# Reshaping a helical minibinder against an ESAT-6-like protein

The target was an ESAT-6-like protein from Mycobacteriaceae, a member of a family of small helical proteins. Its binding site was a long, largely hydrophobic face running along its helices, bordered by polar side chains.

Target sequence: MSGELRVDPAVLAGTCSSLSAAAEHLLKQLQTLDSQVEGMLASWRGQSGGTYKEAYVMWSAGADEVEKGLAIMADLLGHAGQEFAAQDDAARAQLGGPHG

Starting minibinder, 80 residues: MSKKSEEKKRRKKEMKFLAHELSIEKKEFAEIKKKIIRVLAKLAGSKSPKAIELVAKLTPFAEKMDKMLEAMEKAIEKME

Predicted complex (target, then binder):
Amino acid sequence: MSGELRVDPAVLAGTCSSLSAAAEHLLKQLQTLDSQVEGMLASWRGQSGGTYKEAYVMWSAGADEVEKGLAIMADLLGHAGQEFAAQDDAARAQLGGPHG
Amino acid sequence: MSKKSEEKKRRKKEMKFLAHELSIEKKEFAEIKKKIIRVLAKLAGSKSPKAIELVAKLTPFAEKMDKMLEAMEKAIEKME
Repeated sequence: MSGELRVDPAVLAGTCSSLSAAAEHLLKQLQTLDSQVEGMLASWRGQSGGTYKEAYVMWSAGADEVEKGLAIMADLLGHAGQEFAAQDDAARAQLGGPHG
Repeated sequence: MSKKSEEKKRRKKEMKFLAHELSIEKKEFAEIKKKIIRVLAKLAGSKSPKAIELVAKLTPFAEKMDKMLEAMEKAIEKME
């Protein structure tokens, strides 16, 4: 058994939790920033902030896509982590090969 | 007397604040991407067929994150 090459299901599950938490945290931060930006632009009146609003919209769209990607990757890691853990448990119970 | 000057000064301060906040959030995204890259490296090093398959499934999303982080950086640059 090579320690360097072994994938620990707990590492996958821990990473899944980290990415899920990051995605949720980011969603909250985006909602807060949206409110702050809208407040600032509304107080400016008219289109004096139009260019900056367009830049924020572009930033926000990118951030939204990153948040969604984190959620998808967390889901993939969570399922993979559970699969690796289940195979590990089955192999130990049978004392046979993982394909057994 | 300089109502236009006061508005310009206030707007400049608000934009500096916003750009700073957006940069912090983008930087937090980048740190999370580093975690993902680290996991990809561990999975690829394991040589397990299931780990290699997971690398293949995760890689497109990691690449999409790079593109989105680049877009977010460009947006911040427009706020300077």

All structures and binding effects described here were computed, and none should be taken as an experimental result.

The binder laid two helices along the site. At one end, binder Arg11, Met15 and Met79 gathered around target Tyr52. In the middle, binder Phe29, Phe61 and Met65 covered the region around target Leu70 and Met73, and at the far end binder Lys50 paired with target Glu83. Each step made one or more swaps in the current lead, meaning the best design up to that point.

## Step 1: L18A

After L18A, the binder showed a large loss in predicted affinity relative to the starting design. Leu18, on binder helix 1, had rested against target Val37, Met40 and Tyr56, and the variant could not be placed reliably. Alanine probably left that hydrophobic patch unfilled, and the swap was dropped.

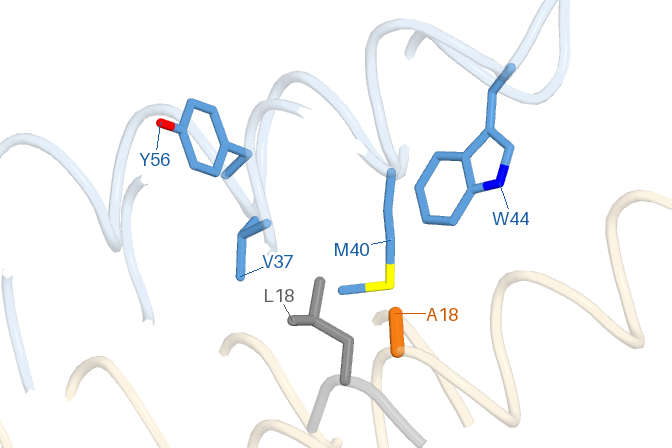
L18A beside target Val37, Met40, Trp44 and Tyr56, with the old side chain gray, the new one orange and target residues blue. In every panel, a dashed line is a polar contact in that particular model; the discussion ignores those that don't recur across predictions.

## Step 2: R11E/E63A

With R11E/E63A in place, predicted binding was weaker than for the current lead. Binder Arg11 had lain against target Trp44 and Tyr52, while binder Glu63, on helix 2, had no lasting partner. No dependable complex emerged. Glutamate suits aromatic faces less well than arginine does, but the two swaps were not separated, and neither was kept.

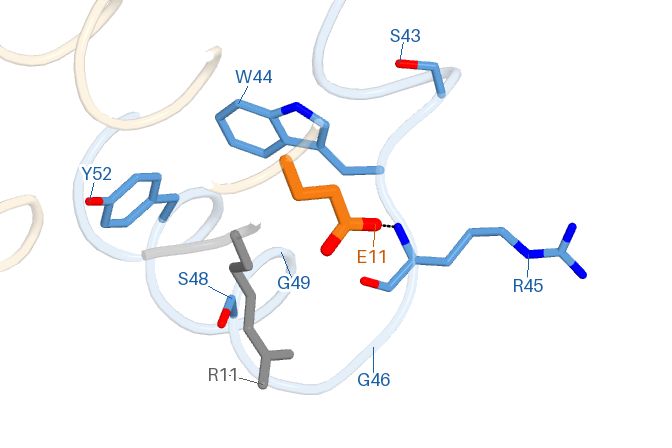
R11E with target Ser43, Trp44, Arg45, Ser48 and Tyr52.

## Step 3: K64F

The K64F variant's modelled binding fell far short of the current lead's. Lys64, on binder helix 2, had only grazed target Glu65, and the variant's position was uncertain. Losing a positive charge near that glutamate may have mattered, though so light a contact hardly explained so large a drop. Lysine stayed.

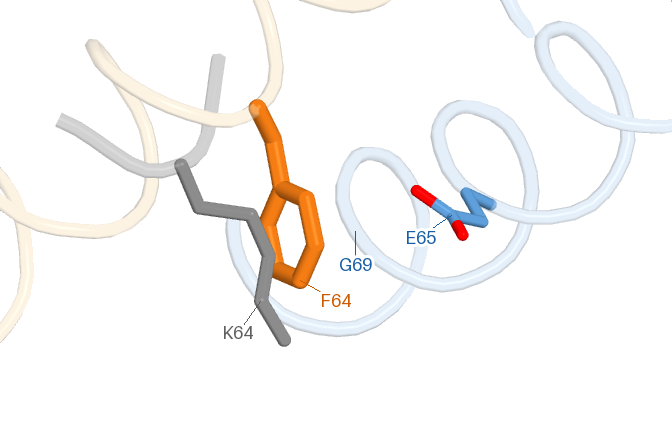
K64F near target Glu65 and Gly69.

## Step 4: K74L

Per the model, K74L probably impaired recognition of the target severely. Lys74, also on binder helix 2, had made no consistent contact, and the variant found no well-defined fit. The contacts did not explain this result, and the swap was discarded.

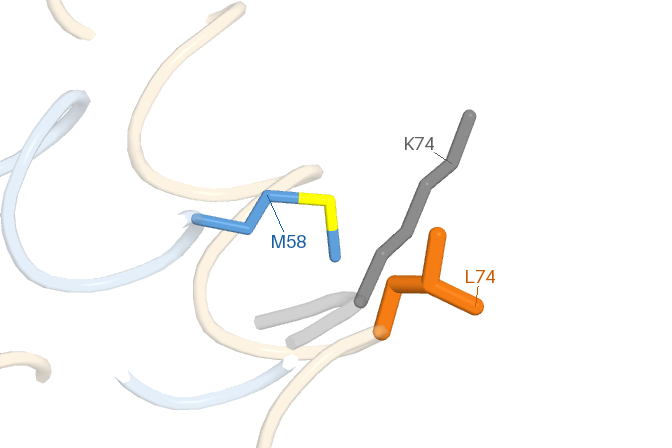
K74L near target Met58, with the variant overlaid on the earlier design's pose.

## Step 5: M65V

The modelled complex bearing M65V was likely looser than that of the current lead. Binder Met65 had reached from helix 2 to target Val66, Leu70 and Met73. Valine is shorter and less comfortable in a helix, and either could account for the loss, though there was no trustworthy structure to check. Methionine was retained.

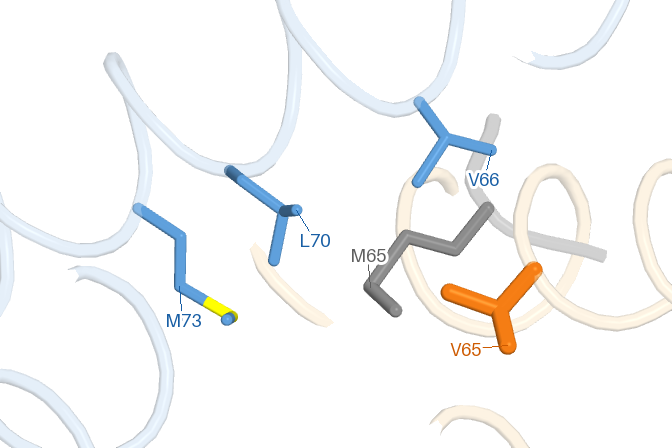
M65V opposite target Val66, Leu70 and Met73.

## Step 6: A75F

After A75F, the binder lost predicted affinity relative to the current lead. Binder Ala75 had sat against target Trp59, and the variant's placement was unresolved. Where a methyl group already reached the indole, there was probably little room for a phenyl ring. Alanine stayed.

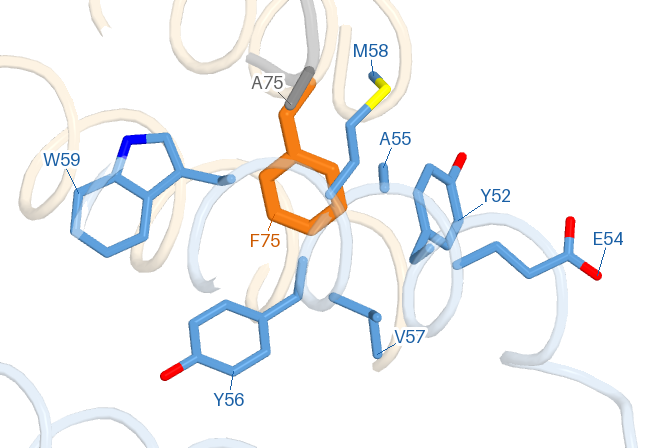
A75F overlaid on the earlier design's pose, among target Tyr52, Ala55, Tyr56, Met58 and Trp59.

## Step 7: K42E

With K42E in place, computed binding was weaker than for the current lead. Lys42, late in binder helix 1, had only brushed target Val7 and Val11, and the variant had no convincing orientation. Those contacts gave no clear reason for the cost of reversing the charge. The swap was set aside.

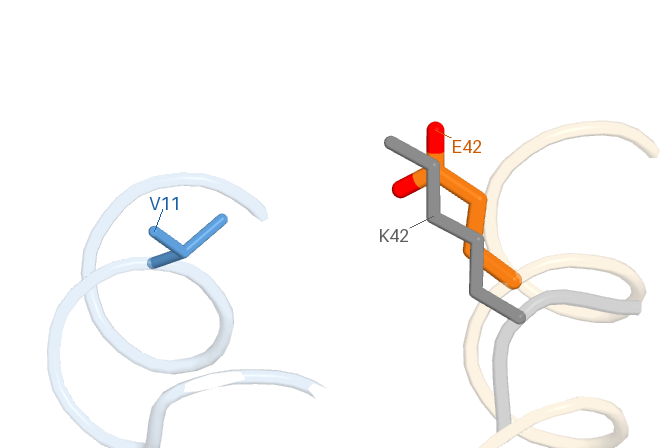
K42E beside target Val11.

## Step 8: I32W

The I32W variant underperformed the current lead in predicted binding. Ile32, on binder helix 1, had touched target Ala22. Tryptophan kept that contact, spread onto target Ala23, Leu26, Leu70 and Met73, and hydrogen-bonded to the backbone of target Leu19. Binder Glu28 also gained a hydrogen bond to target Gln29.

The added contacts did not explain the loss, although the bulky ring may have disturbed how the helices sat together. The swap was not carried forward.

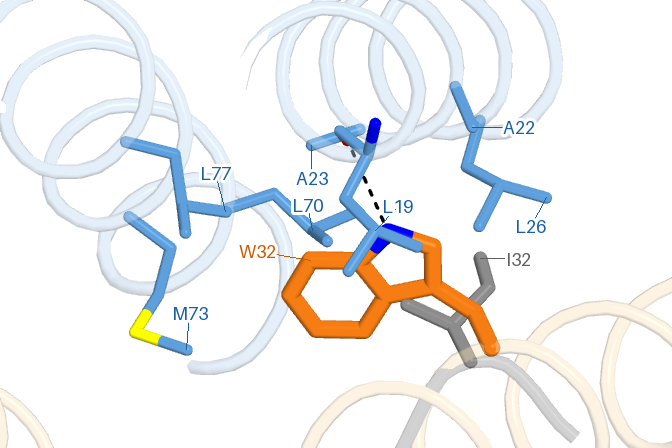
I32W among target Leu19, Ala22, Ala23, Leu26, Leu70 and Met73.

## Step 9: E21A/F29Y

According to the model, E21A/F29Y probably impaired recognition. On binder helix 1, Glu21 had skimmed target Leu33, and Phe29 had pressed against target Val66 and Leu70. The variant could not be positioned with confidence. Burying a tyrosine hydroxyl among aliphatic groups may have been costly, but the alanine could also have contributed. Both swaps were dropped.

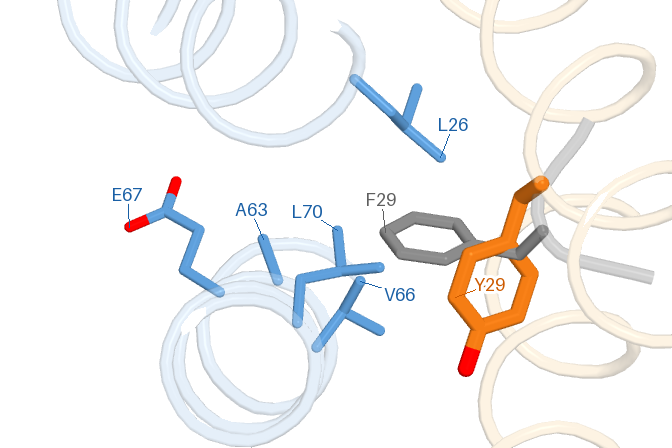
F29Y with target Leu26, Ala63, Val66, Glu67 and Leu70.

## Step 10: L43Y

The predicted complex bearing L43Y was likely looser than the current lead's. Leu43, at the end of binder helix 1, had met Val7 in a target loop. The variant's geometry remained uncertain, but a larger ring with a polar tip plausibly suited this nonpolar spot less well. The starting design remained the current lead.

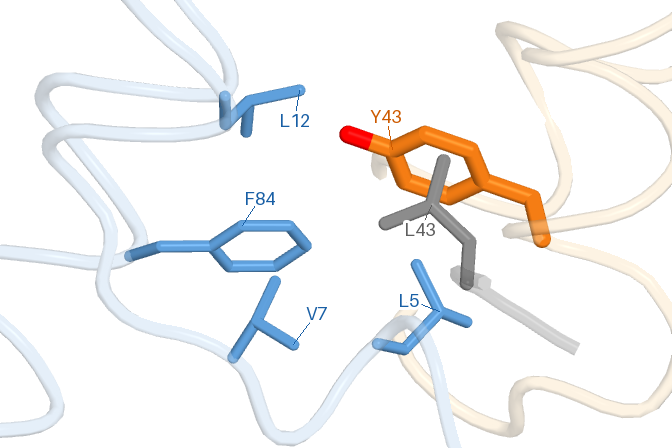
L43Y near target Leu5, Val7, Leu12 and Phe84.

## Step 11: I76V

After I76V, the binder gained predicted affinity over the current lead. Ile76, on binder helix 2, had leaned on target Trp59, which valine only just reached, while binder Leu69 picked up a contact with target Val66. Trimming one carbon may have let the helix settle better along the site. This variant became the current lead.

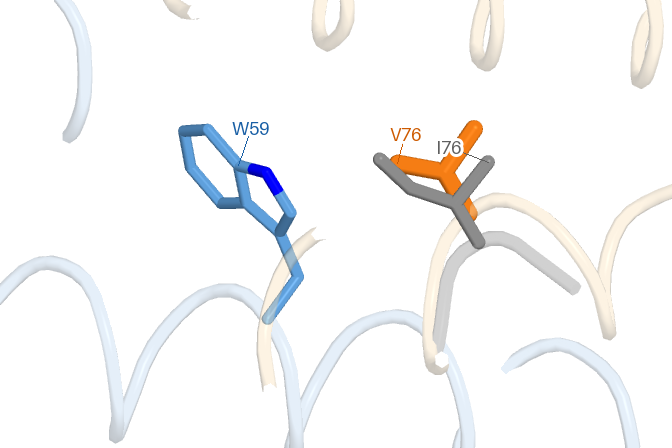
I76V beside target Trp59.

## Step 12: E25Q/M72F

With E25Q/M72F added, predicted binding was much weaker than for the current lead. Binder Glu25 had hydrogen-bonded to target Gln29 and touched target Trp59, while binder Met72 had lain across target Trp59, Gly62 and Ala63. No reliable arrangement was found for the variant.

Glutamine can still form hydrogen bonds, so crowding by the rigid phenylalanine was a tempting explanation, but neither swap was tested alone. Neither was kept.

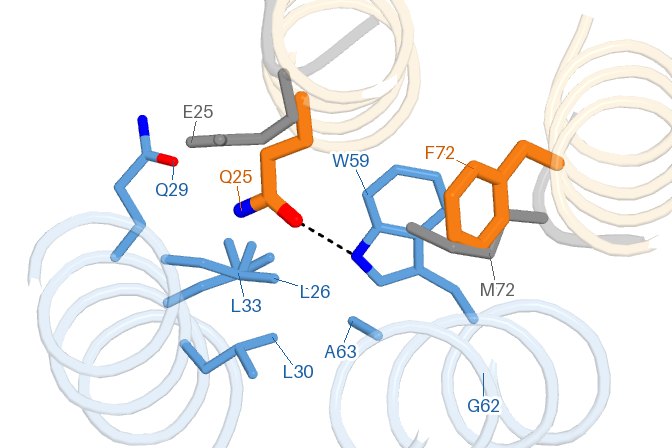
E25Q/M72F with target Gln29, Leu30, Trp59, Gly62 and Ala63.

## Step 13: L18G/K50D

The L18G/K50D variant's computed binding fell well below the current lead's. Binder Leu18 had contacted target Val37, and binder Lys50 had formed a salt bridge with target Glu83 while resting on target Phe84. The variant's binding mode was unclear. Glycine removes the side chain and destabilizes helices, and aspartate could repel the glutamate, so either might have been responsible. Both were discarded.

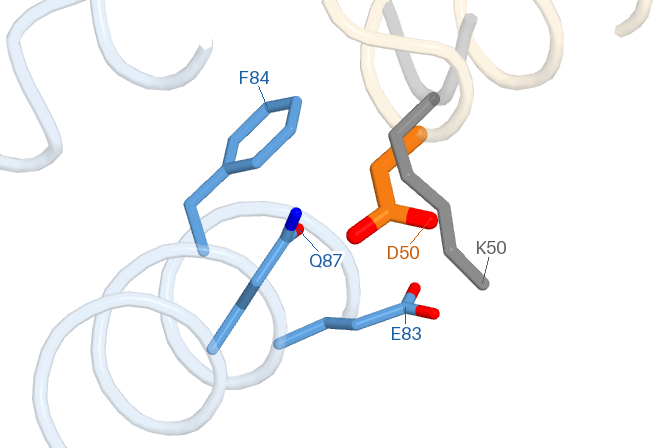
K50D near target Glu83, Phe84 and Gln87, with the variant superposed on the earlier design's pose.

## Step 14: F17W

Per the model, F17W probably enhanced recognition of the target. Phe17, on binder helix 1, had made only glancing contact with target Gln36, whereas tryptophan lay across target Leu33, Gln36 and Met40. The broader ring apparently covered surface that phenylalanine could not reach.

Elsewhere, binder Met15 reached target Ser48, binder Leu18 met target Trp44, and the backbone of binder Met79 hydrogen-bonded to target Tyr52. F17W joined I76V in the current lead.

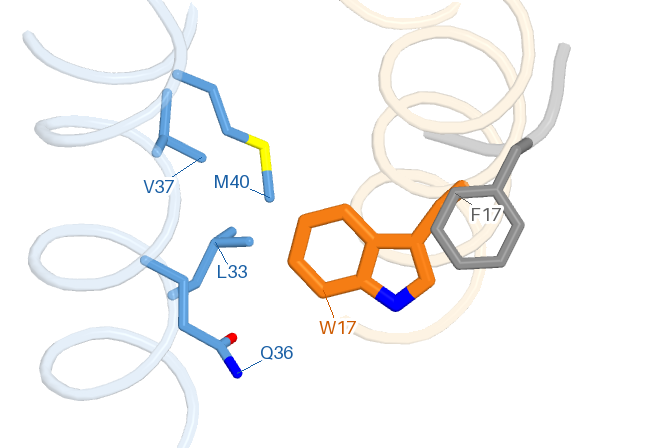
F17W with target Leu33, Gln36, Val37 and Met40.

## Step 15: M79V

The modelled complex bearing M79V was likely far looser than the current lead's. Met79, at the end of binder helix 2, had nestled against target Tyr52, Ala55 and Tyr56. Valine scarcely reached the first two, and the backbone hydrogen bond disappeared.

The new contacts of binder Met15 and Leu18 also went, although binder Arg11 gained a hydrogen bond to the backbone of target Ser43. Methionine's length probably helped seat this end of the binder, and it was retained.

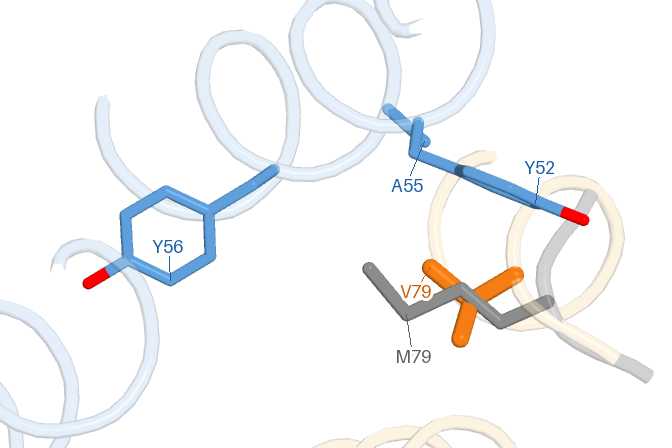
M79V facing target Tyr52, Ala55 and Tyr56.

## Step 16: I32V/K50T

After I32V/K50T, the binder showed a gain in predicted affinity over the current lead. Binder Ile32 had touched target Leu19 and Ala22, and valine met target Leu26 instead. Binder Thr50 gave up the lysine's salt bridge but fitted against target Ala80, Glu83 and Phe84 and hydrogen-bonded to target Gln87.

Farther away, binder Arg11 gained a hydrogen bond to target Tyr52, binder Leu18 exchanged target Trp44 for Leu33 and Trp59, and binder Met15 left target Ser48 and Tyr52. The smaller side chains may have allowed the binder to reseat, though the credit could not be divided between them. Both entered the current lead.

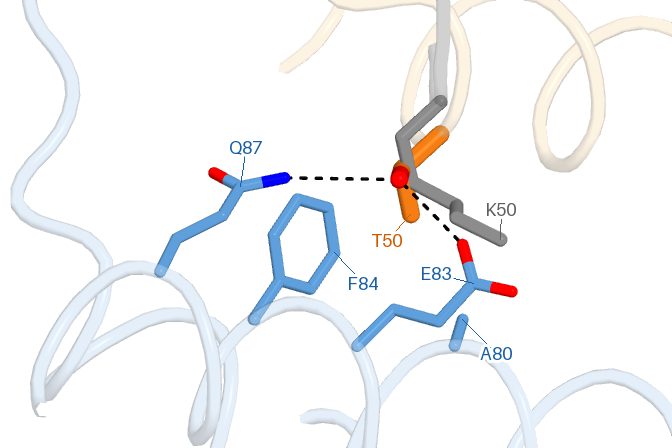
K50T with target Ala80, Glu83, Phe84 and Gln87.

## Step 17: K78I

With K78I in place, predicted binding was far weaker than for the current lead. Both side chains, near the end of binder helix 2, contacted target Ala55 and Met58, so local contacts did not explain the drop.

Binder Glu25 gained packing against target Gln29, but binder Arg11 lost its hydrogen bond to target Tyr52, and binder Met72 and Met79 parted from target Leu30 and Trp59, respectively. This suggested a wider shift in the fit. Lysine stayed.

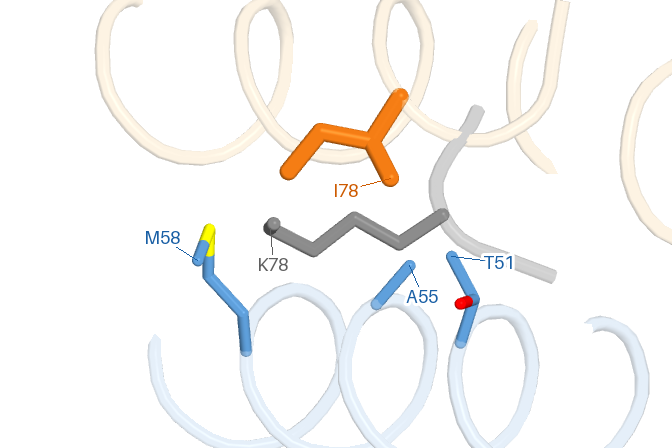
K78I beside target Thr51, Ala55 and Met58.

## Step 18: L18F

The L18F variant greatly underperformed the current lead in modelled binding. Phenylalanine touched target Leu33, Val37 and Trp59, just as leucine had. However, binder Arg11 lost its hydrogen bond to target Tyr52, and binder Met72 and Val76 came away from target Leu30 and Trp59, respectively.

The ring may have propped the surfaces apart, and it was rejected. Together with the alanine and glycine variants, this suggested a space sized for leucine.

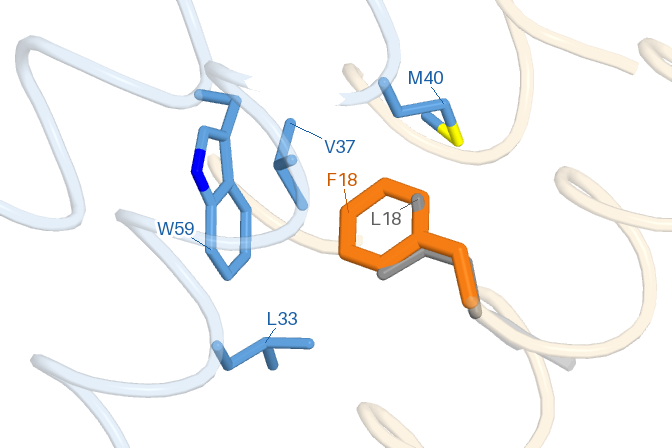
L18F among target Leu33, Val37, Met40 and Trp59.

## Step 19: K57Q

In the model, K57Q probably impaired recognition. Lys57, on binder helix 2, had rested on target Leu76, and glutamine did likewise. Binder Arg11 again lost its hydrogen bond to target Tyr52, and binder Leu18 lost touch with target Leu33. How the swap led to such distant changes was unclear, and it was not kept.

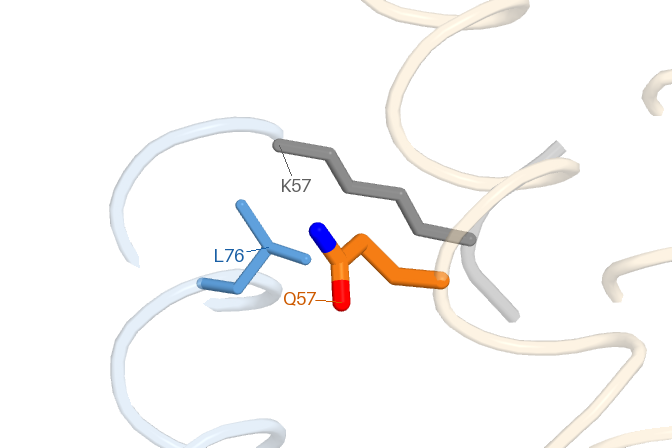
K57Q beside target Leu76.

## The design carrying F17W/I32V/K50T/I76V

The best design overall was the one from step 16. It was predicted to bind far better than the starting design, and its interface was modelled with confidence.

Final sequence: MSKKSEEKKRRKKEMKWLAHELSIEKKEFAEVKKKIIRVLAKLAGSKSPTAIELVAKLTPFAEKMDKMLEAMEKAVEKME

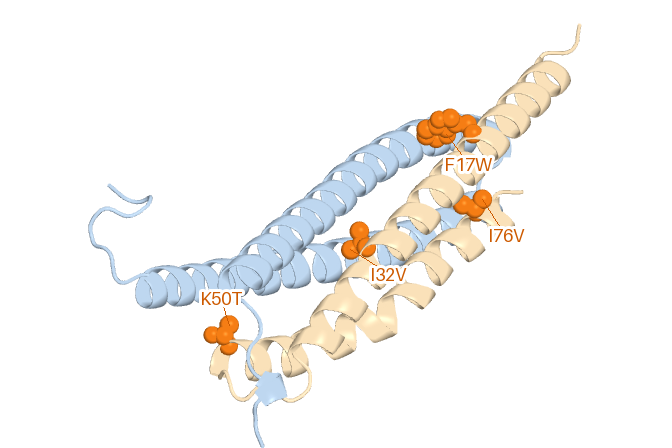
The whole final complex, with the target pale blue, the binder pale orange and the F17W/I32V/K50T/I76V side chains as orange spheres.

## What this target wants from a binder

The predictions favored a continuous hydrophobic face with closely matched side-chain sizes. Binder Leu18 suited the patch at target Leu33, Val37 and Trp59, where both smaller and larger replacements fared much worse. Binder Phe29, Leu54, Leu58 and Phe61 covered the stretch from target Val66 to Ala80. Long, flexible methionine was preferred to valine at binder positions 65 and 79, while small residues, alanine at 75 and valine at 76, were preferred beside target Trp59.

Around that core, the predictions favored tryptophan at binder position 17, spanning target Leu33, Gln36 and Met40, and the combination of binder Val32 and Thr50. Hydrogen bonds in the final model linked binder Arg11 to target Tyr52, binder Glu14 to target Trp44, binder Glu25 and Glu28 to target Gln29, and binder Thr50 to target Gln87.

The predictions disfavored the aromatic swaps tried at binder positions 18, 32, 43 and 75, even where contacts were added. They also disfavored replacing binder lysines 64, 74 and 78 with hydrophobic residues, reversing the charge at 42 or neutralizing it at 57, however modest those lysines' contacts looked. Extra bulk was rewarded only at position 17, where an existing ring fell just short of nearby hydrophobic surface.